Biochemist: The target is 8-oxo-dGTP diphosphatase from Pseudomonadota: MTLKLVVACILKDTQGRVLITQRPAGKFMEGFWEFPGGKIESGETPEKALMREIKEELGITLQEKDLIPYSFISYRYEEFHALIPVYFTTTWEGEVQGLELQQFCWITLDEISQFPMLPANQILVTRLIQDESFFLKN

The starting minibinder is: MKVTIKGKEYEVESVKDLEEIMKKYGFNEKAIEAAESFVENAKEEYSKEEILEVMLLMIVFYVLMPPEQKEKFLKHLEEALDEIIEIVKSR

A model of the two together, with the target as the first chain:
Amino acid sequence: MTLKLVVACILKDTQGRVLITQRPAGKFMEGFWEFPGGKIESGETPEKALMREIKEELGITLQEKDLIPYSFISYRYEEFHALIPVYFTTTWEGEVQGLELQQFCWITLDEISQFPMLPANQILVTRLIQDESFFLKN
Amino acid sequence: MKVTIKGKEYEVESVKDLEEIMKKYGFNEKAIEAAESFVENAKEEYSKEEILEVMLLMIVFYVLMPPEQKEKFLKHLEEALDEIIEIVKSR
Repeated sequence: MTLKLVVACILKDTQGRVLITQRPAGKFMEGFWEFPGGKIESGETPEKALMREIKEELGITLQEKDLIPYSFISYRYEEFHALIPVYFTTTWEGEVQGLELQQFCWITLDEISQFPMLPANQILVTRLIQDESFFLKN
Repeated sequence: MKVTIKGKEYEVESVKDLEEIMKKYGFNEKAIEAAESFVENAKEEYSKEEILEVMLLMIVFYVLMPPEQKEKFLKHLEEALDEIIEIVKSR
């Protein structure tokens, strides 16, 4: 069983929506949706990995000072076990773009049930919904 | 391996090093015992380096997160560690 360290981010806009992206054709579980992020590379901090992945995928710039450690997800897939440190932020520079040809959507938490989310990300959705006071206050 | 926490650098090569960091940042004996149990069980499946890396990630995340989120995070962390241990034991 391989452990994979994957970082993810909850990006919340001024309207209280969060950003989700769709996995492109040819990728593991293509067509499913996820919170943006990616694998943490050897020698890389989670914050650096997130900043790098978000810039590559979405074209926006995150700063470490604006990243709030929020949650930690553990999920067993058939071939690997994902461990996912999750950050929350409302602050970034630039406009979101689908730079890796992925679709993206700004949605409210009550709209998320309309999207087929990756299993690990479904755990995060459940936690966000149960933690509504944190989400509304930040 | 090296880690920086709040501007201070640590070298971690063993569970003992992890426990010293945990004590420094206020983890209680129960949390330290849970970490020891995780390491003892997970080494049947994962390398020492993988285990230490995961534990350091969790410790750093706890130390850096807002105070009001820490208790909830510890619960989620405990659930994650228990899940990994169960996978190792069940094969």

All structures and binding effects here are computed, not measured.

Does L to A at binder position 57 retain, exceed or fall short of the starting design's predicted binding?

Structural biologist: It falls short. In helix 3, L57 rests against the target's P46, F72 and P85, while alanine touches only L5. The binder's F61 picks up target F72, but that apparently cannot replace the lost hydrophobic contact.

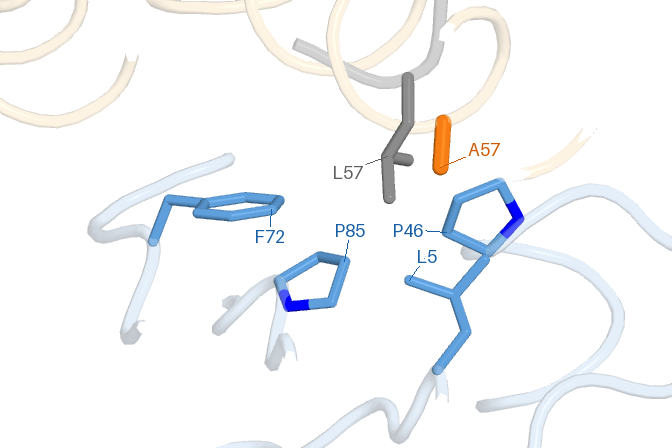
L to A at position 57 near target L5, P46, F72 and P85, with the old side chain gray, the new orange and target residues blue. Throughout, dashed lines are the polar contacts of just the one model drawn; the description keeps to bonds found in a majority of the models.

Biochemist: Is F to R at position 61 enhancing, neutral or detrimental?

Structural biologist: Strongly detrimental to predicted affinity. F61, also in helix 3, nestles among target P69, S71, P85, V86 and Y87. With arginine, no reliable bound arrangement emerges, probably because this largely nonpolar patch accommodates a charge poorly.

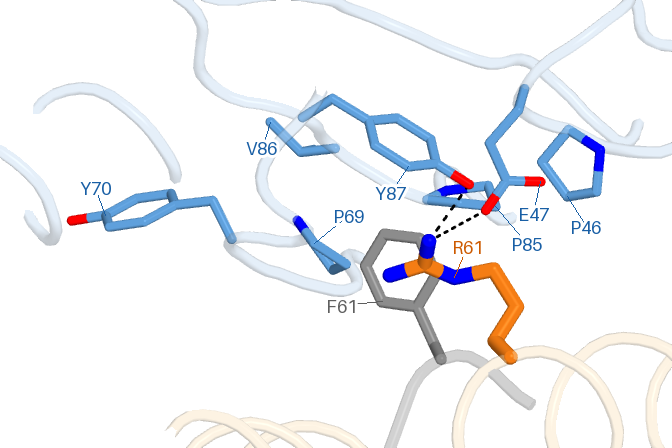
F to R at position 61 near target P69, P85, V86 and Y87.

Biochemist: Does E to N at position 83 hurt binding?

Structural biologist: No, it is predicted to be essentially neutral, so the starting design stays. In helix 4, E83 hydrogen-bonds to target S74, whereas asparagine only grazes S74 and H81. A new salt bridge from binder E79 to target R127 may compensate.

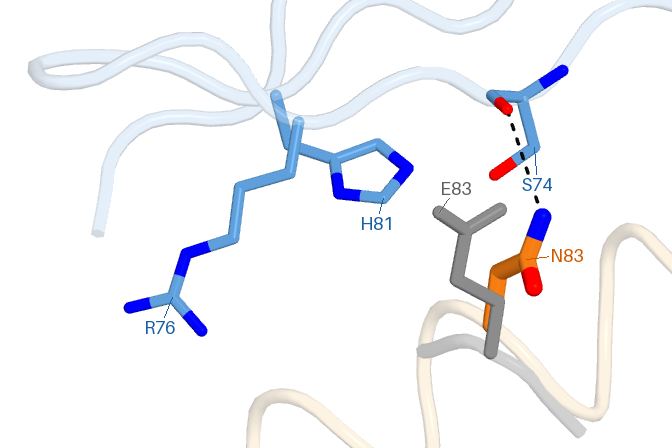
E to N at position 83 near target S74, R76 and H81.

Biochemist: Does F to W at position 73 make a better or worse binder?

Structural biologist: A much worse one, by prediction. F73 in helix 4 lies against target F72, and the tryptophan mutant has no convincing placement on the target. The larger ring may not fit.

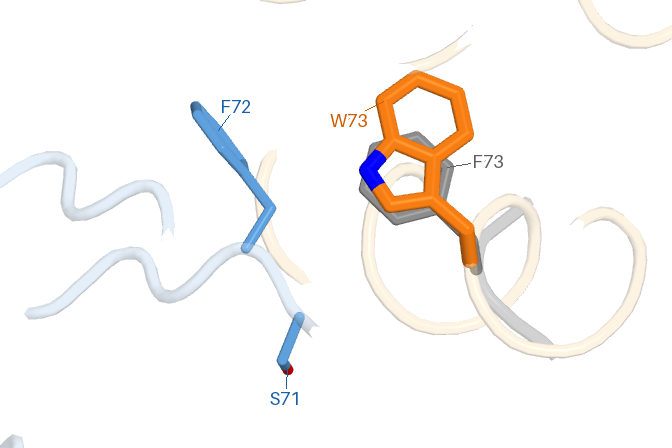
F to W at position 73 near target S71 and F72.

Biochemist: Is H to D at position 76 predicted to be an improvement?

Structural biologist: Yes, and this mutant becomes the current lead. Histidine in helix 4 merely leans on target R127, while aspartate forms a salt bridge with it, so complementary charge is the likely benefit. Binder K72 also gains contact with R127, and binder I84 with target H81.

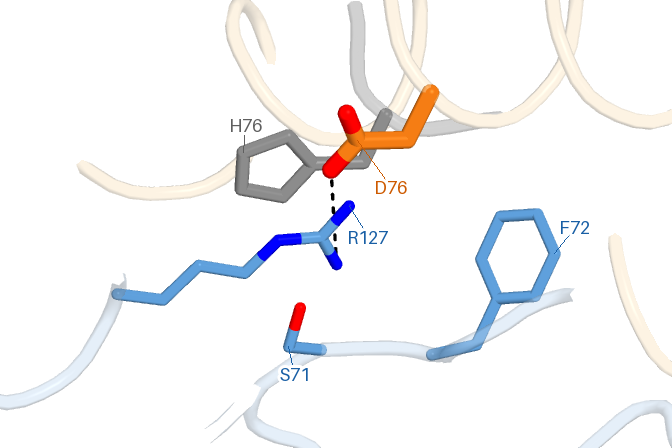
H to D at position 76 near target S71, F72 and R127.

Biochemist: How does combining V to I at position 54, L to Q at position 64 and D to K at position 76 compare with the current lead?

Structural biologist: Its predicted binding falls far short. In helix 3, isoleucine loses valine's contact with target L83, although glutamine improves on leucine's glancing touch of target P69 and hydrogen-bonds to E47. Lysine replaces the salt bridge with a positive charge beside target R127. Repulsion is plausible, but no mutation is isolated.

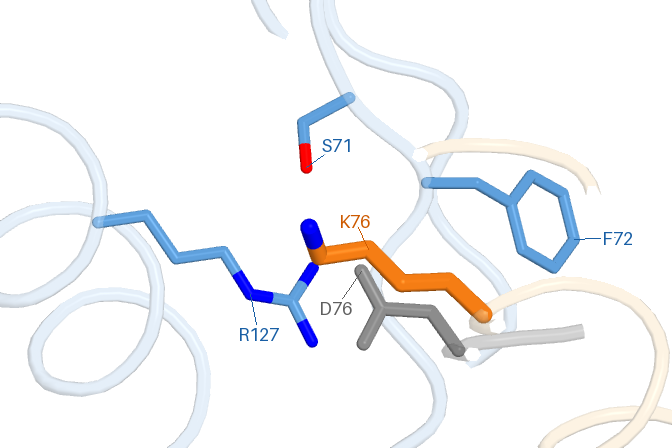
D to K at position 76 near target S71, F72 and R127.

Biochemist: How would you classify F to W at position 73, now in the current lead?

Structural biologist: Again strongly detrimental in the prediction. Tryptophan keeps target F72, adds S71 and hydrogen-bonds to the Y70 backbone. However, binder E68 loses its salt bridge to target K137, and binder K72 leaves R127. The extra bulk may displace its neighbours.

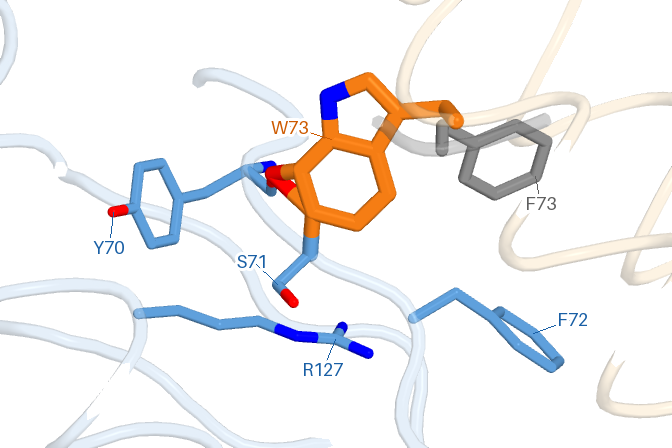
F to W at position 73 near target Y70, S71, F72 and R127.

Biochemist: Does binding suffer with M to Y at position 65, Q to W at position 69 and F to L at position 73 together?

Structural biologist: Yes, predicted binding suffers badly. Tyrosine, in the loop before helix 4, keeps methionine's contact with target P69. Within that helix, tryptophan keeps target F134 but trades Y70 for I68, and leucine touches S71 instead of F72. Binder P66 also leaves target I68. Crowding or the lost aromatic pairing could be responsible.

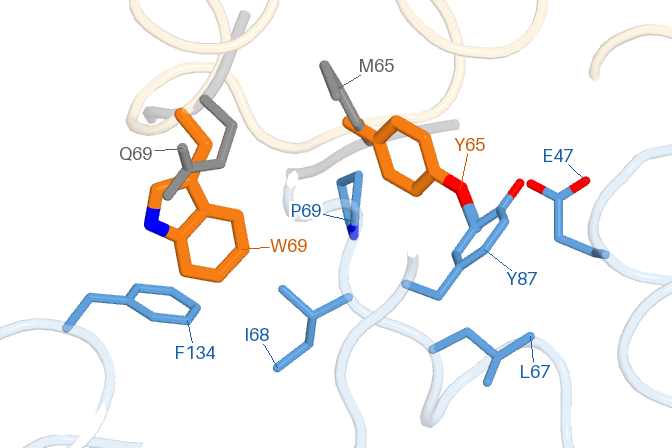
Q to W at position 69 and M to Y at position 65 near target I68, P69 and F134, with the old binder laid onto the new pose.

Biochemist: Better or worse with E to D at position 68?

Structural biologist: Much worse, as modelled. Both acids at this helix 4 position pair with target K137. Binder Q69 loses target Y70 and binder K72 loses R127, perhaps because the shorter acid shifts the helix, but the contacts hardly explain so large a drop.

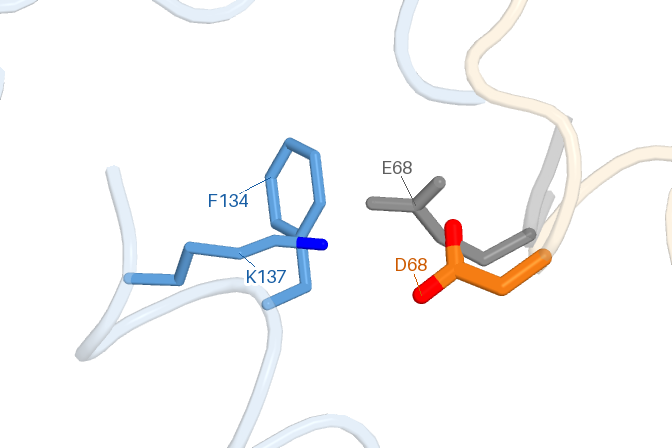
E to D at position 68 near target F134 and K137.

Biochemist: Is E to D at position 45 expected to improve on the current lead?

Structural biologist: No, it is a large predicted step backward. From helix 2, glutamate hydrogen-bonds to the backbone of target M1, which aspartate seems too short to reach. Binder E68 and Q69 also lose target K137 and Y70, respectively.

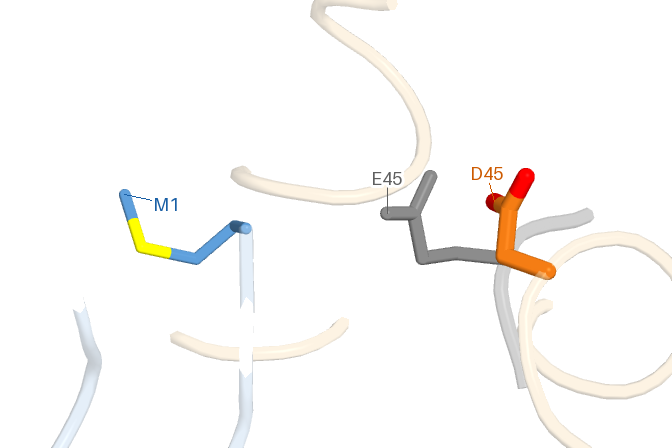
E to D at position 45 near target M1.

Biochemist: Does a mutant with V to F at position 54, E to R at position 68 and I to T at position 87 match the current lead?

Structural biologist: It falls short in predicted binding. Phenylalanine keeps target L83 and adds L5, but arginine gives up the bridge to K137. Threonine, late in helix 4, keeps target R76 while losing isoleucine's contacts with M1 and H81. The losses presumably outweigh the gain, though their shares are unknown.

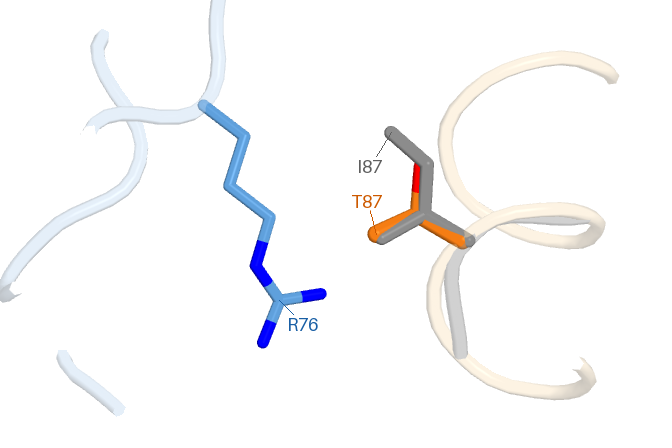
I to T at position 87 near target R76, with the old binder laid onto the new pose.

Biochemist: What is the effect of P to Y at position 66?

Structural biologist: Severely detrimental to predicted affinity. This loop proline sits against target I68, and with tyrosine no dependable binding mode appears. Proline's compact, rigid ring may shape the turn into helix 4.

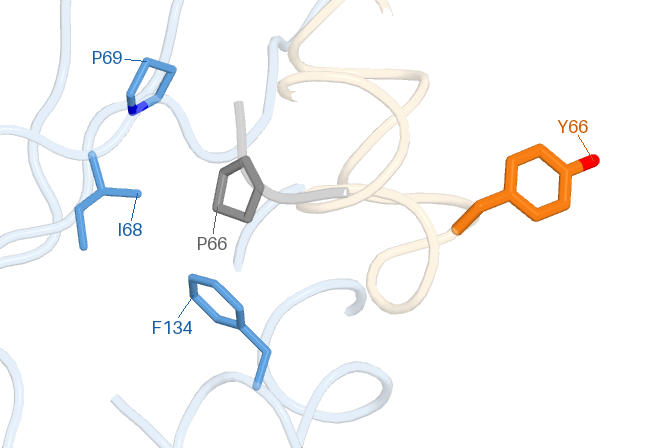
P to Y at position 66 near target I68, P69 and F134, with the mutant laid onto the earlier design's pose.

Biochemist: Does E to Y at position 45 hurt?

Structural biologist: Yes, predicted binding weakens greatly. Tyrosine makes no lasting target contact, so the hydrogen bond to M1 goes, as does binder E68's bridge to K137. Since aspartate also fares badly, glutamate's combination of reach and carboxylate seems to matter.

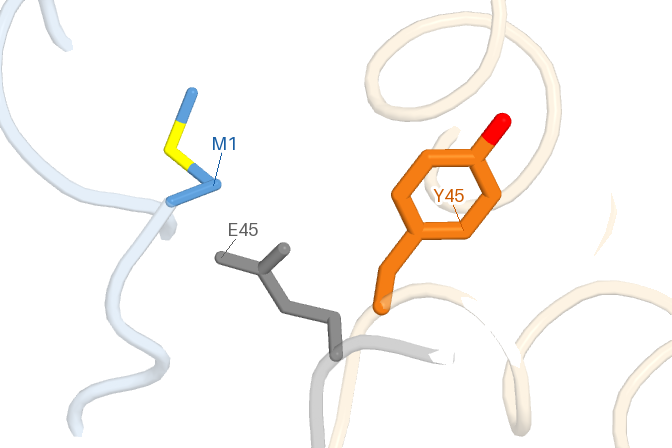
E to Y at position 45 near target M1.

Biochemist: Does M to Q at position 65 give a better or worse binder?

Structural biologist: A worse one, computationally. Glutamine still touches target P69, but binder P66, E68 and Q69 lose target I68, K137 and Y70, respectively. Helix 3 gains contacts elsewhere, yet the polar amide may seat this loop less well than methionine.

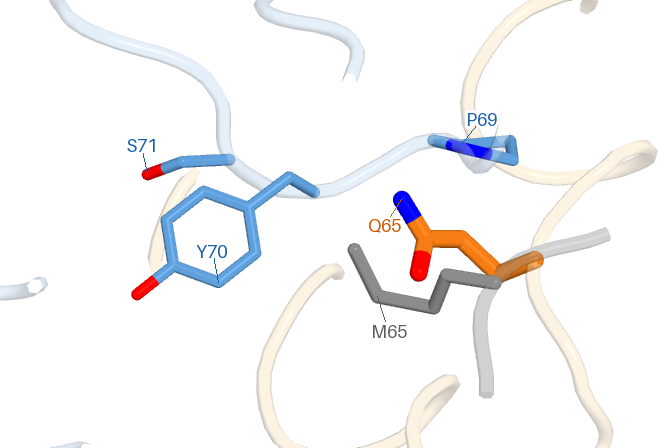
M to Q at position 65 near target P69, Y70 and S71.

Biochemist: Is K to R at position 72 an improvement?

Structural biologist: Yes, a predicted improvement, and it joins D76 in the current lead. Both side chains reach from helix 4 to lie against target R127 despite the like charge. Arginine also forms a salt bridge to target D131, probably helped by its broad guanidinium group. Binder V54 and I84 gain target L5 and L3, respectively, while binder Q69 loses F134.

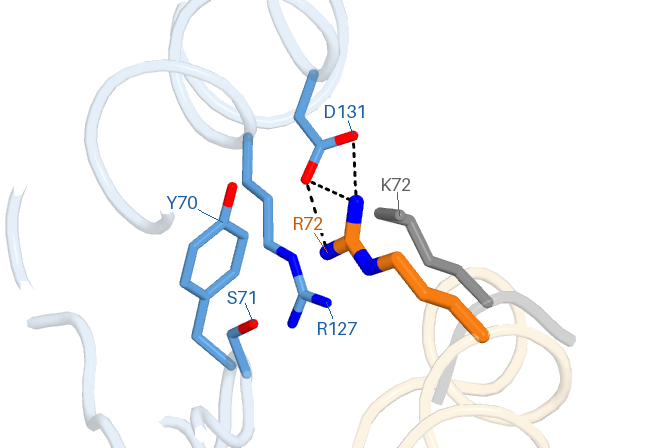
K to R at position 72 near target R127 and D131.

Biochemist: Where does N to Q at position 41, with D to Y at position 76 and E to R at position 83, stand against the current lead?

Structural biologist: Far short of its predicted binding. Neither amide at position 41, in helix 2, holds onto the target. Tyrosine touches target S71 and R127 but forfeits the salt bridge, and arginine exchanges contact with target H81 for a hydrogen bond to the S74 backbone. Losing aspartate is a likely cost, though it is not separated from the others.

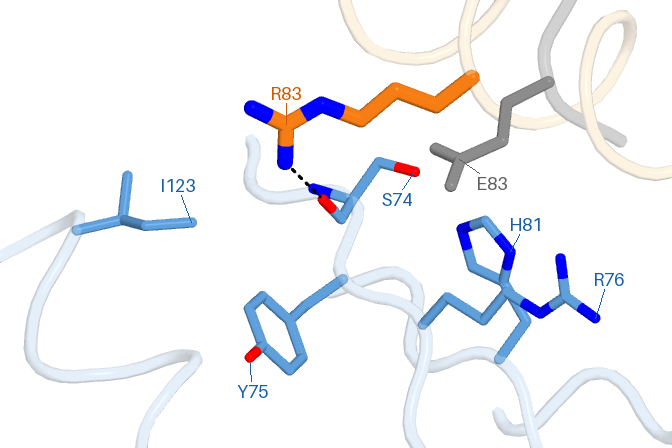
E to R at position 83 near target S74, R76 and H81.

Biochemist: How would you classify L to A at position 57, V to I at position 60 and R to Q at position 91 together?

Structural biologist: Enhancing, by prediction, so all three enter the current lead. Alanine keeps target P46 and swaps P85 for L5, while binder M58 takes up P85. Further along helix 3, isoleucine reaches target T45 and P46, where valine has no stable contact. Binder E53 gains a hydrogen bond to target S42, and terminal position 91 stays unengaged. Alanine alone is unfavorable in the starting design, so repacking with isoleucine may help, but no single mutation can take the credit.

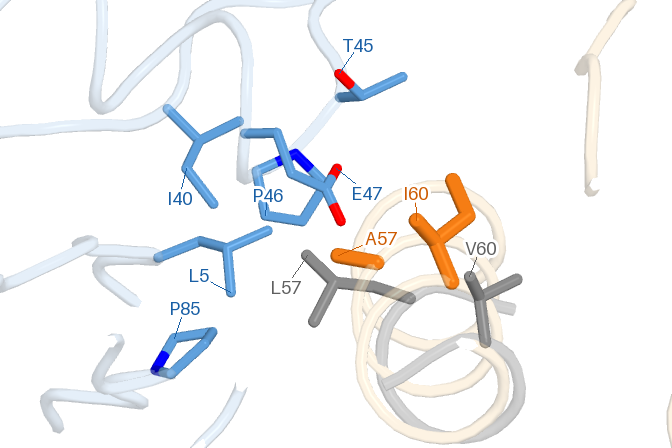
L to A at position 57 and V to I at position 60 near target L5, T45, P46 and P85.

Biochemist: Does Y to L at position 46 hurt binding?

Structural biologist: No, it is predicted to be about neutral, and the current lead stands. This loop tyrosine touches target M1 and L3 and hydrogen-bonds to the M1 backbone. Leucine keeps only L3, which suggests that this nonpolar contact suffices.

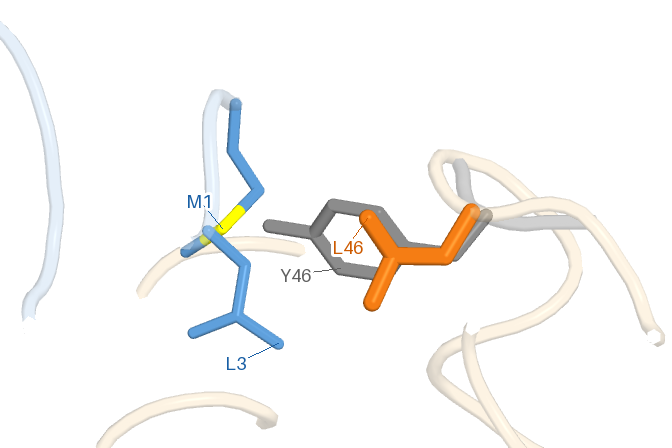
Y to L at position 46 near target M1 and L3.

Biochemist: Which design is best overall?

Structural biologist: The one carrying A57, I60, R72, D76 and Q91, predicted to bind far better than the start: MKVTIKGKEYEVESVKDLEEIMKKYGFNEKAIEAAESFVENAKEEYSKEEILEVMLAMIIFYVLMPPEQKERFLKDLEEALDEIIEIVKSQ

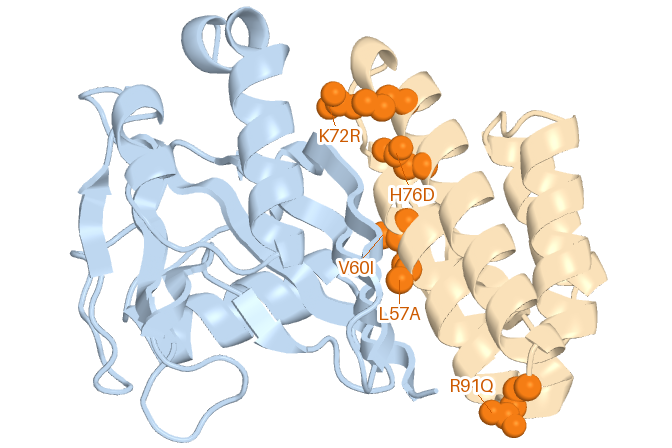
The final complex, with the target pale blue, the binder pale orange and side chains that differ from the start as orange spheres.

Biochemist: What does this target want from a binder?

Structural biologist: The predictions favor a closely fitted nonpolar core. Binder F61 sits among target P69, P85 and Y87, while binder M58, F73 and A80 surround target F72. Binder V54 and I84 cover target L83, and binder I87 meets target M1 and R76. Small A57 is favored only as part of a combination that includes I60 against target T45 and P46.

At the edges, they favor aspartate at binder position 76 for target R127, arginine at 72 for target D131, and glutamate at 45 for the target's M1 backbone. Binder M65 and P66 suit the surface at target I68 and P69. Positions 46 and 83 tolerate leucine and asparagine, respectively.

They disfavor arginine at binder position 61, tryptophan at 73, tyrosine at 66, glutamine at 65, aspartate or tyrosine at 45, and aspartate at 68. Replacing D76 also looks risky, though that evidence comes from combined mutations.